Side-chain swaps in a nanobody against a Pontibacter actiniarum sugar-binding protein

Target, a sugar-binding protein from Pontibacter actiniarum: MYTAPNLITIVSKENLDDYNGHPNKREIILENGLVKQKITYDDAYFWSYTDTIDYYYDAARRLQRTRQRTKHYVIERNYAFDAKGNLRSILGEKKDRYDNTVVGTTEEHFGGYDDKPNPLKGICLWQDLLYLTLSANNFTSYSYRGDKGFRDITWTLAYDENGNADFSK

Starting binder, a nanobody numbered sequentially along its chain: EVQLVESGGGQVETGGSLRLSCQASGSISGALILAWFRQRPGKEREFVATIERLRRTETYGSSVKGRFTISRDNAKSTVYLQMNSLKPEDTAVYYCYAAFPGAQSWGQGTQVTVSS

Predicted structure:
Amino acid sequence: MYTAPNLITIVSKENLDDYNGHPNKREIILENGLVKQKITYDDAYFWSYTDTIDYYYDAARRLQRTRQRTKHYVIERNYAFDAKGNLRSILGEKKDRYDNTVVGTTEEHFGGYDDKPNPLKGICLWQDLLYLTLSANNFTSYSYRGDKGFRDITWTLAYDENGNADFSK
Amino acid sequence: EVQLVESGGGQVETGGSLRLSCQASGSISGALILAWFRQRPGKEREFVATIERLRRTETYGSSVKGRFTISRDNAKSTVYLQMNSLKPEDTAVYYCYAAFPGAQSWGQGTQVTVSS
Repeated sequence: MYTAPNLITIVSKENLDDYNGHPNKREIILENGLVKQKITYDDAYFWSYTDTIDYYYDAARRLQRTRQRTKHYVIERNYAFDAKGNLRSILGEKKDRYDNTVVGTTEEHFGGYDDKPNPLKGICLWQDLLYLTLSANNFTSYSYRGDKGFRDITWTLAYDENGNADFSK
Repeated sequence: EVQLVESGGGQVETGGSLRLSCQASGSISGALILAWFRQRPGKEREFVATIERLRRTETYGSSVKGRFTISRDNAKSTVYLQMNSLKPEDTAVYYCYAAFPGAQSWGQGTQVTVSS
């Protein structure tokens, strides 16, 4: 992997075996240590297929909005945080890329935050899990409304004598 | 801290199948992320498969999509990786990973060797 100061390129050679011989490539563009854009090249669609995610931050460097462009859709997501830096909601809107018709919406809500550090905060995970790295603390409730149905999930956190979450008792 | 122990590795011929297991020392029902990674000889650790709980997604590395399946059994506190149509390039140490609200863990790895 070769990187320029503001570019990270990831190439998977495994695609060459079973995906018509074309590499799968991802480019991550950074600005001031923050992810600015992610581009995924997918050879499942001939030459022109790319997924692009643009990342927009507020003055406190918290993720405020993403815009994802796929072959057929534009997906806007808006992120809302509370005063403690904990993610409270992600509101998503999916539009047809060409006629701008709204084809779906999603709502995600996060709550029941503790006061302990989130161990995933600031860790650059693989792409679709970034939202788990944004909050300062750990949530205990989650709701989803959208194309995958309706879900409300809660859990409890147990802590050891050092204040760390303990799931192994 | 949840401990993770992988098993089910071994030698298998090209085209064969193996099923890896990852036993957790406690409940995995609260895990936000359950995943498998692998490290092939002379290469860095790479992503293989993920189950993500909240959005209910399963994601696979490009080289294993269509051949590998990640699954979980909460009653047994176990994560599985079903590996079909194995190739010599799948030879690697396979690692289990779990992330929980407030914690994360890695397993110690299990060797998979695919012979010609």

Every structure and binding outcome described here was computed, and none was measured.

Step 1. The predicted effect of P101S on binding was strongly negative. In the starting design, P101 in the binder's CDR3 rested against target W155 and L157. With serine there, no reliable pose emerged, so there were no new contacts to compare. The loss of proline's nonpolar ring or its backbone restraint may have mattered in this background. The starting design remained the running best.

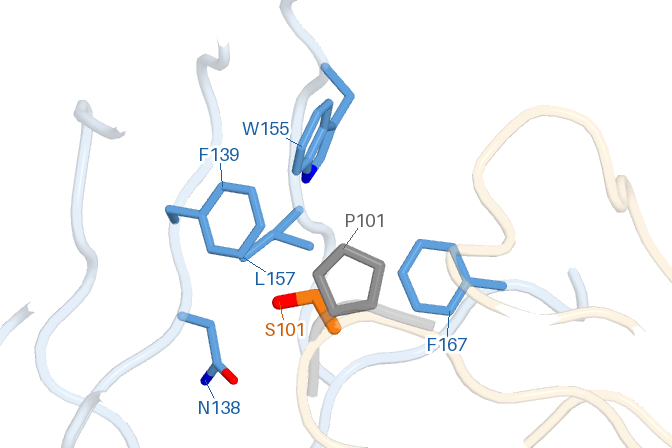
P101S laid onto the earlier design's pose near target F139, W155 and L157, with the old side chain gray, the new one orange and target residues blue. Throughout, dashed lines are the polar contacts of just the one model drawn; some don't hold up in repeat predictions, and the text doesn't count them.

Step 2. Variant L54F+R55Y showed a large loss in predicted affinity. In CDR2, L54 had nestled against target F139, Y142 and W155 and made a backbone hydrogen bond to R151. Binder R55 had formed a salt bridge with target E108 and lain against Y131, close to the like-charged R77. The variant could not be placed with confidence. It both enlarged the leucine and removed a charge, and these effects could not be separated. Both swaps were dropped.

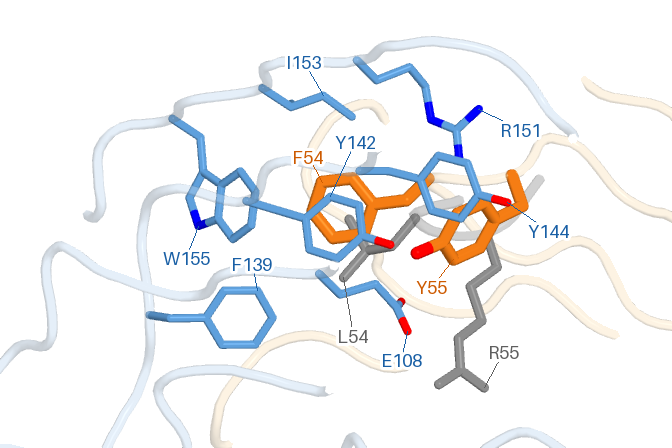
L54F+R55Y laid onto the earlier design's pose near target E108, F139, Y142 and W155.

Step 3. With R56E, the binder was predicted to bind the target more readily. R56 in CDR2 had lain against target R151, putting two positive charges together. Glutamate kept that contact and formed a salt bridge with R151. Turning a repulsion into an attraction was the likely source of the gain, and this variant became the running best.

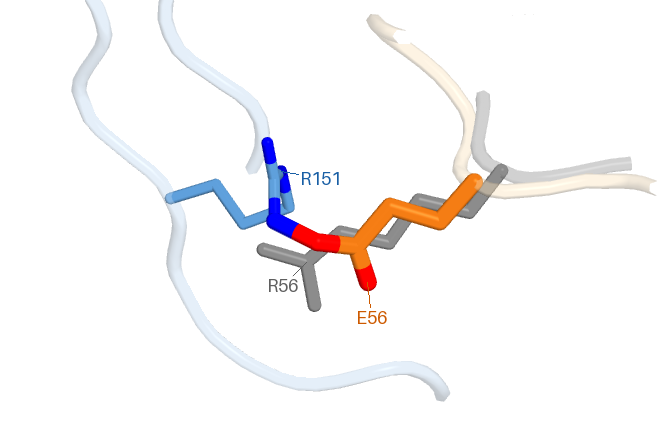
R56E beside target R151.

Step 4. In modelled binding, T50F left the binder on par with the running best. T50 in CDR2 only grazed target W126 and L129 in the running best, whereas phenylalanine settled against L129. An aromatic ring suits a leucine neighbor, but the added contact brought no evident benefit, and T50 was kept.

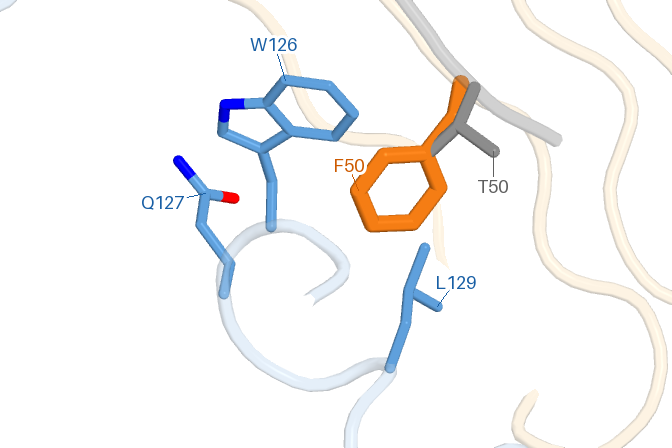
T50F near target W126, Q127 and L129.

Step 5. The computed effect of P101S, now on the design carrying E56, was positive. Proline had contacted target W155 and L157. Serine stayed against W155 and hydrogen-bonded to the backbone of target F139, a bond that proline's side chain cannot make, while binder L54 lost its contact with W155. The new bond plausibly helped. However, the same swap had fared very badly in step 1, when position 56 was still arginine, and the contacts did not explain the reversal. S101 joined E56 in the running best.

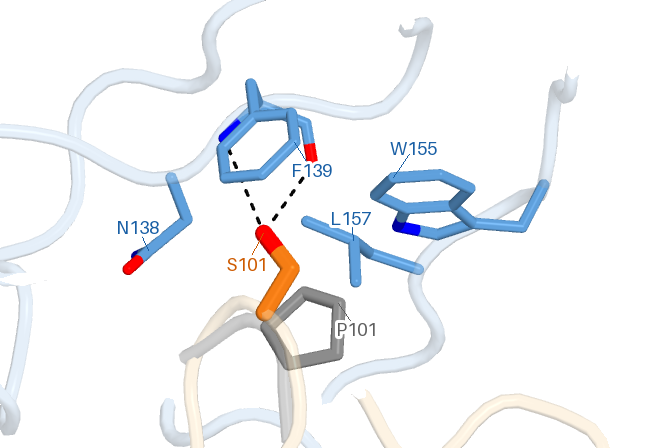
P101S among target N138, F139, W155 and L157.

Step 6. Variant L54R lost a great deal of predicted affinity. The leucine had sat against target F139 and Y142, with its backbone bonded to R151. Arginine found no lasting contact, and the binder adopted a different pose. A long, positive side chain was probably a poor match for an aromatic patch bordered by the target's own arginine. L54 was retained.

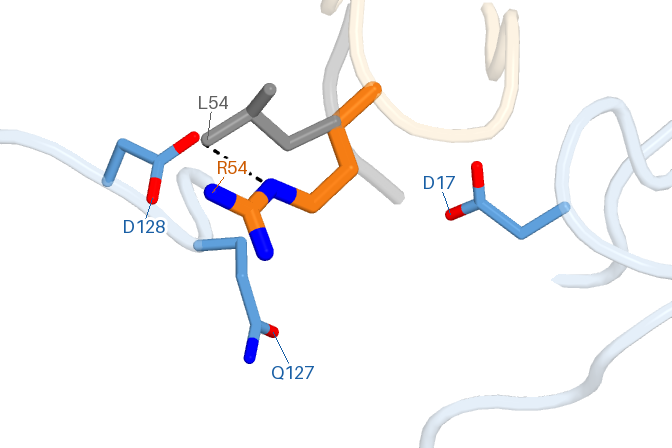
L54R, with the old binder laid onto the new pose, near target D17, Q127 and D128.

Step 7. With L54V, the binder was expected to bind far less readily. Valine preserved leucine's contacts with target F139, Y142 and R151 and added Y131. Elsewhere, binder R53 reached target W155, and S101 traded its packing on W155 for a hydrogen bond to it and a contact with L157. Binder R55 no longer sat near target R77, and Q104 lost its bond to the backbone of target P119. These changes did not account for so large a drop, although the shorter, branched valine may have fitted the patch less well. The swap was discarded.

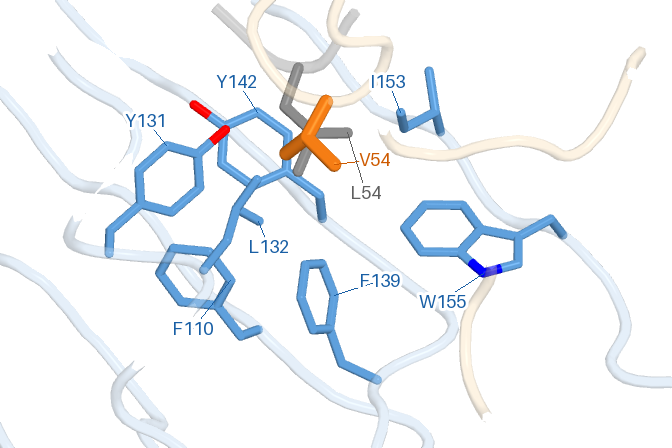
L54V among target Y131, F139, Y142 and W155.

Step 8. For binding the target, F100H+G102P was predicted to be far inferior to the running best. In CDR3, F100 had leaned on target F167, and the backbone of G102 had hydrogen-bonded to target N138. The variant took another pose, in which H100 had no stable partner and P102 met target Y142 and I153. Histidine is more polar than phenylalanine, and proline restricts the backbone and lacks an amide hydrogen, so either could have unsettled the loop. Neither was kept.

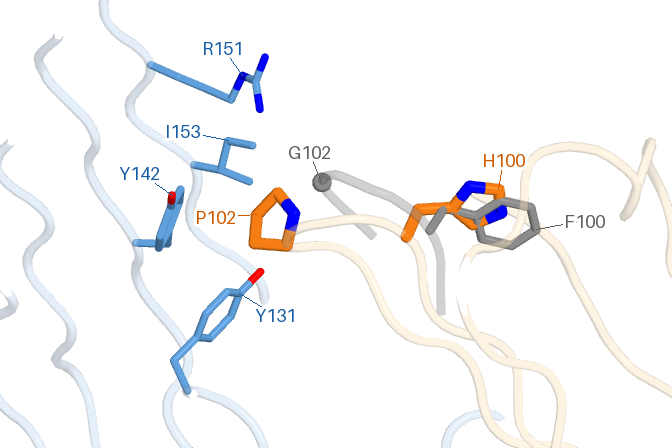
F100H+G102P, with the old binder laid onto the new pose, near target Y131, Y142, R151 and I153.

Step 9. The modelled effect of S27Y on binding was neutral. S27 in CDR1 had only brushed target F167. Tyrosine lay against target K169 and made a backbone-to-backbone hydrogen bond with F167. These contacts at the very end of the target chain apparently added little, and the running best kept S27.

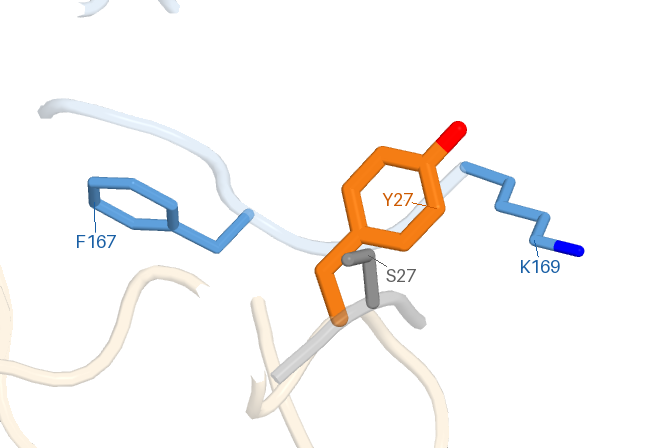
S27Y beside target F167 and K169.

Step 10. Variant L54E+R55M gave a loss in computed affinity. The binder shifted pose, giving up the aromatic contacts of L54 and the links of R55 to target E108, Y131 and the backbone-bonded K148. E54 instead touched target P23 and formed a salt bridge with R26, but lay near the like-charged D128. M55 contacted target I10, P23, K25 and R26 and made a backbone hydrogen bond to S12. The new site evidently did not make up for the old one, though neither swap could be blamed alone. Both were set aside.

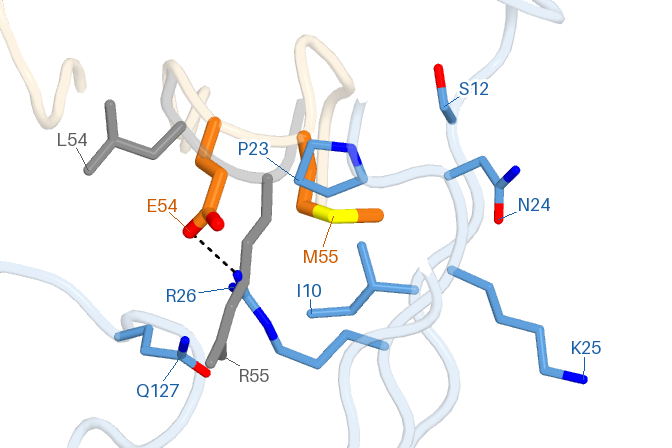
L54E+R55M, with the old binder laid onto the new pose, near target I10, S12, P23, K25 and R26.

Step 11. With S101L, the binder was predicted to engage the target much less readily. Serine had touched target W155 and bonded to the backbone of F139, whereas the leucine variant yielded no trustworthy pose. Leucine cannot make that side-chain bond, but neither could the original proline, which had supported a pose. Its greater bulk was therefore the likelier problem. S101 stayed.

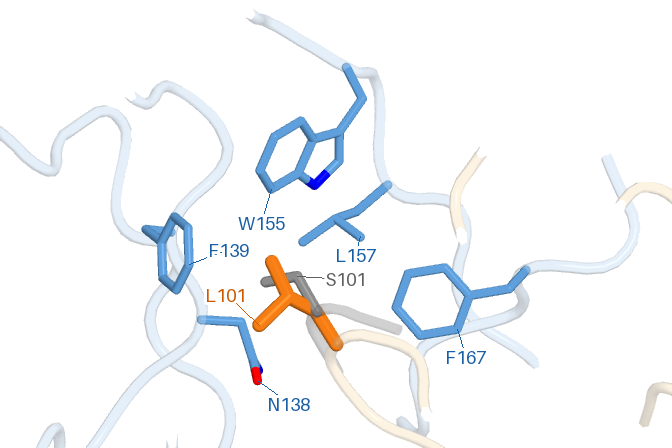
S101L near target N138, F139, W155 and L157.

Step 12. In predicted binding, L54S put the binder far below the running best. The leucine's contacts with target F139, Y142 and R151 disappeared, and in the altered pose serine merely skimmed target D128. A small polar group presumably could not cover the aromatic patch. Together with the arginine and valine variants, this suggested a need for both leucine's nonpolar character and its shape. L54 was again kept.

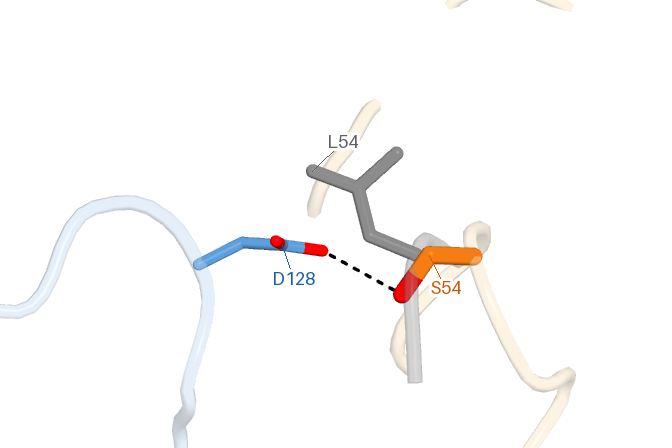
L54S, with the old binder laid onto the new pose, near target D128.

Step 13. The expected effect of G26W+F100W on binding was positive. G26 in CDR1 had made no persistent contact, whereas W26 spread across target D166, F167 and S168. In CDR3, W100 offered a larger ring to target F167, the former partner of F100. Three framework contacts were lost: binder V2 with target F167, binder S63 with target E14, and the salt bridge from binder K87 to target D18. More aromatic surface around F167 may have helped, but this step could not apportion the credit. Both swaps entered the running best.

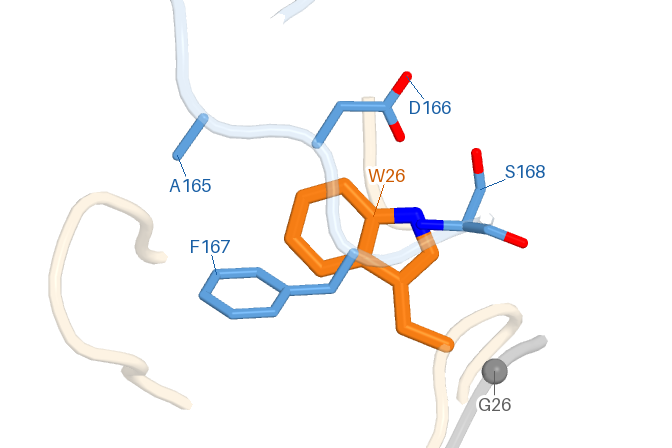
G26W beside target A165, D166, F167 and S168.

Step 14. Variant R55Y showed a drop in modelled affinity. Tyrosine still lay against target Y131, and it touched and hydrogen-bonded to E108, but the salt bridge and the backbone bond to target K148 were gone. Binder I33 and T50 gained contact with target W126, and L54 with Y131, while binder A99 and Q104 lost links to target L120 and P119, respectively. Pairing with the charge of E108 seemed to be worth more than relief from the nearby target R77. R55 was retained.

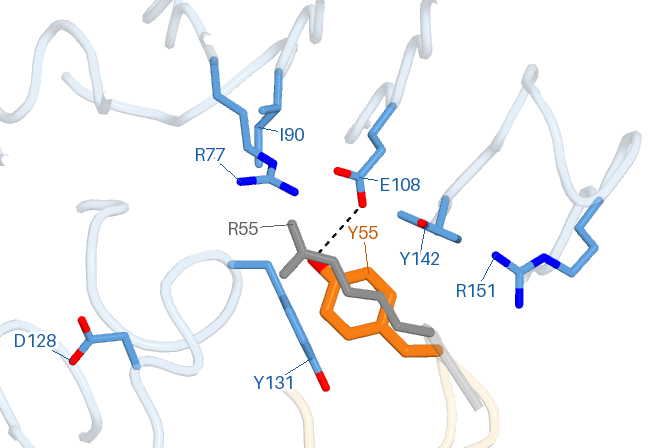
R55Y among target R77, E108, Y131 and R151.

Step 15. With W26G, the binder was predicted to bind about as before. Glycine gave up the tryptophan's packing on target D166, F167 and S168, keeping only faint contact with the last two, while binder S101 gained contact with target F139. Because this variant still carried W100, the gain in step 13 probably came mainly from F100W. The reversion offered no clear advantage, so W26 stayed.

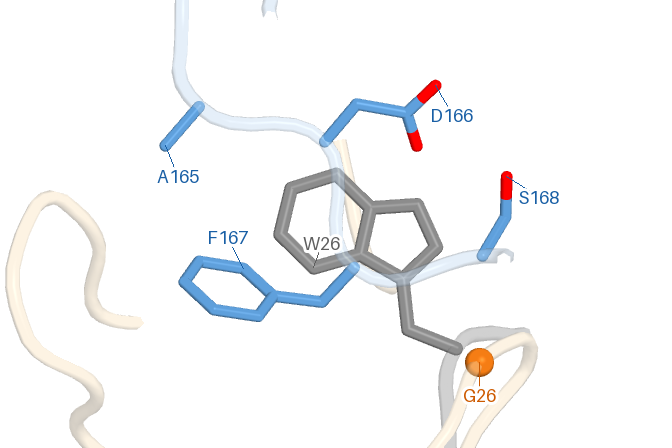
W26G beside target A165, D166, F167 and S168.

Step 16. For binding the target, I33F+R55D was computed to be far inferior to the running best. I33 in CDR1 had fitted against target L129 and L132, and binder R55 had paired with target E108. No dependable pose was found for the variant. Aspartate would have faced the like charge of E108, and phenylalanine might have crowded the two leucines, but the swaps were not tested separately. Neither was adopted.

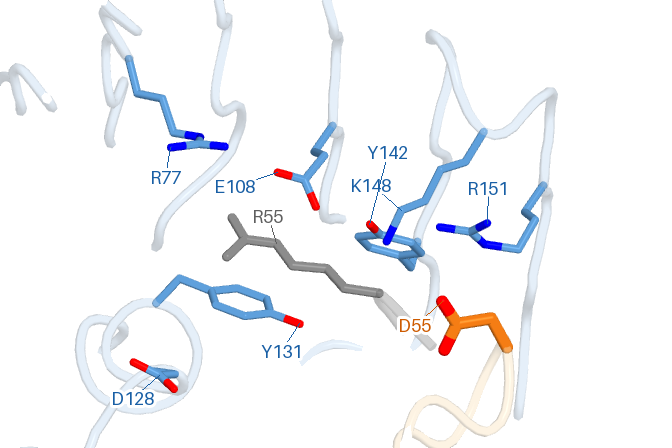
R55D laid onto the earlier design's pose near target R77, E108, Y131 and K148.

The best design overall was that of step 13, which carried G26W+R56E+F100W+P101S. It had a confidently modelled interface and was predicted to bind far better than the starting design.

Final binder: EVQLVESGGGQVETGGSLRLSCQASWSISGALILAWFRQRPGKEREFVATIERLRETETYGSSVKGRFTISRDNAKSTVYLQMNSLKPEDTAVYYCYAAWSGAQSWGQGTQVTVSS

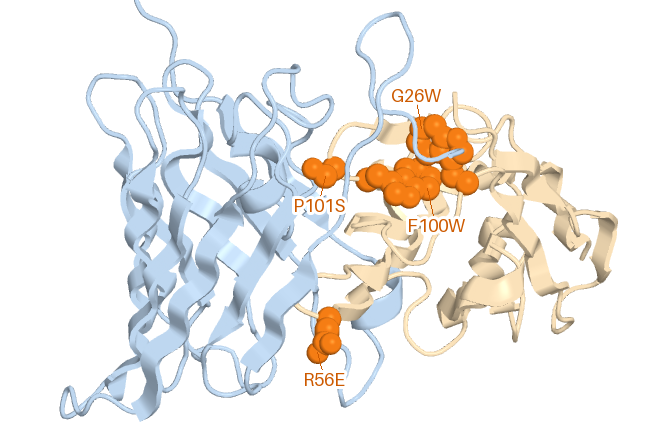
The whole final complex, with the target pale blue, the binder pale orange and the side chains that differ from the start as orange spheres.

Overall, the predictions favored a binder that covered the target's nonpolar patches and complemented the charges beside them. In CDR2, they favored leucine at 54 against target F139 and Y142, arginine at 55 for target E108, and glutamate at 56 for target R151. In CDR3, they favored a large aromatic residue at 100, probably tryptophan, against target F167. A small serine at 101, bonded to the target's F139 backbone, was preferred only with E56 present. The final interface also used binder L32 and I33 around target L132, binder F37 and F47 on target W126, and binder E52, G102 and Q104 for hydrogen bonds, though none was tested alone. Extra aromatic bulk at binder positions 26, 27 and 50 made little predicted difference. The predictions argued against replacing L54, even with valine, removing the positive charge at 55, leaving one at 56, placing leucine at 101, or combining histidine at 100 with proline at 102.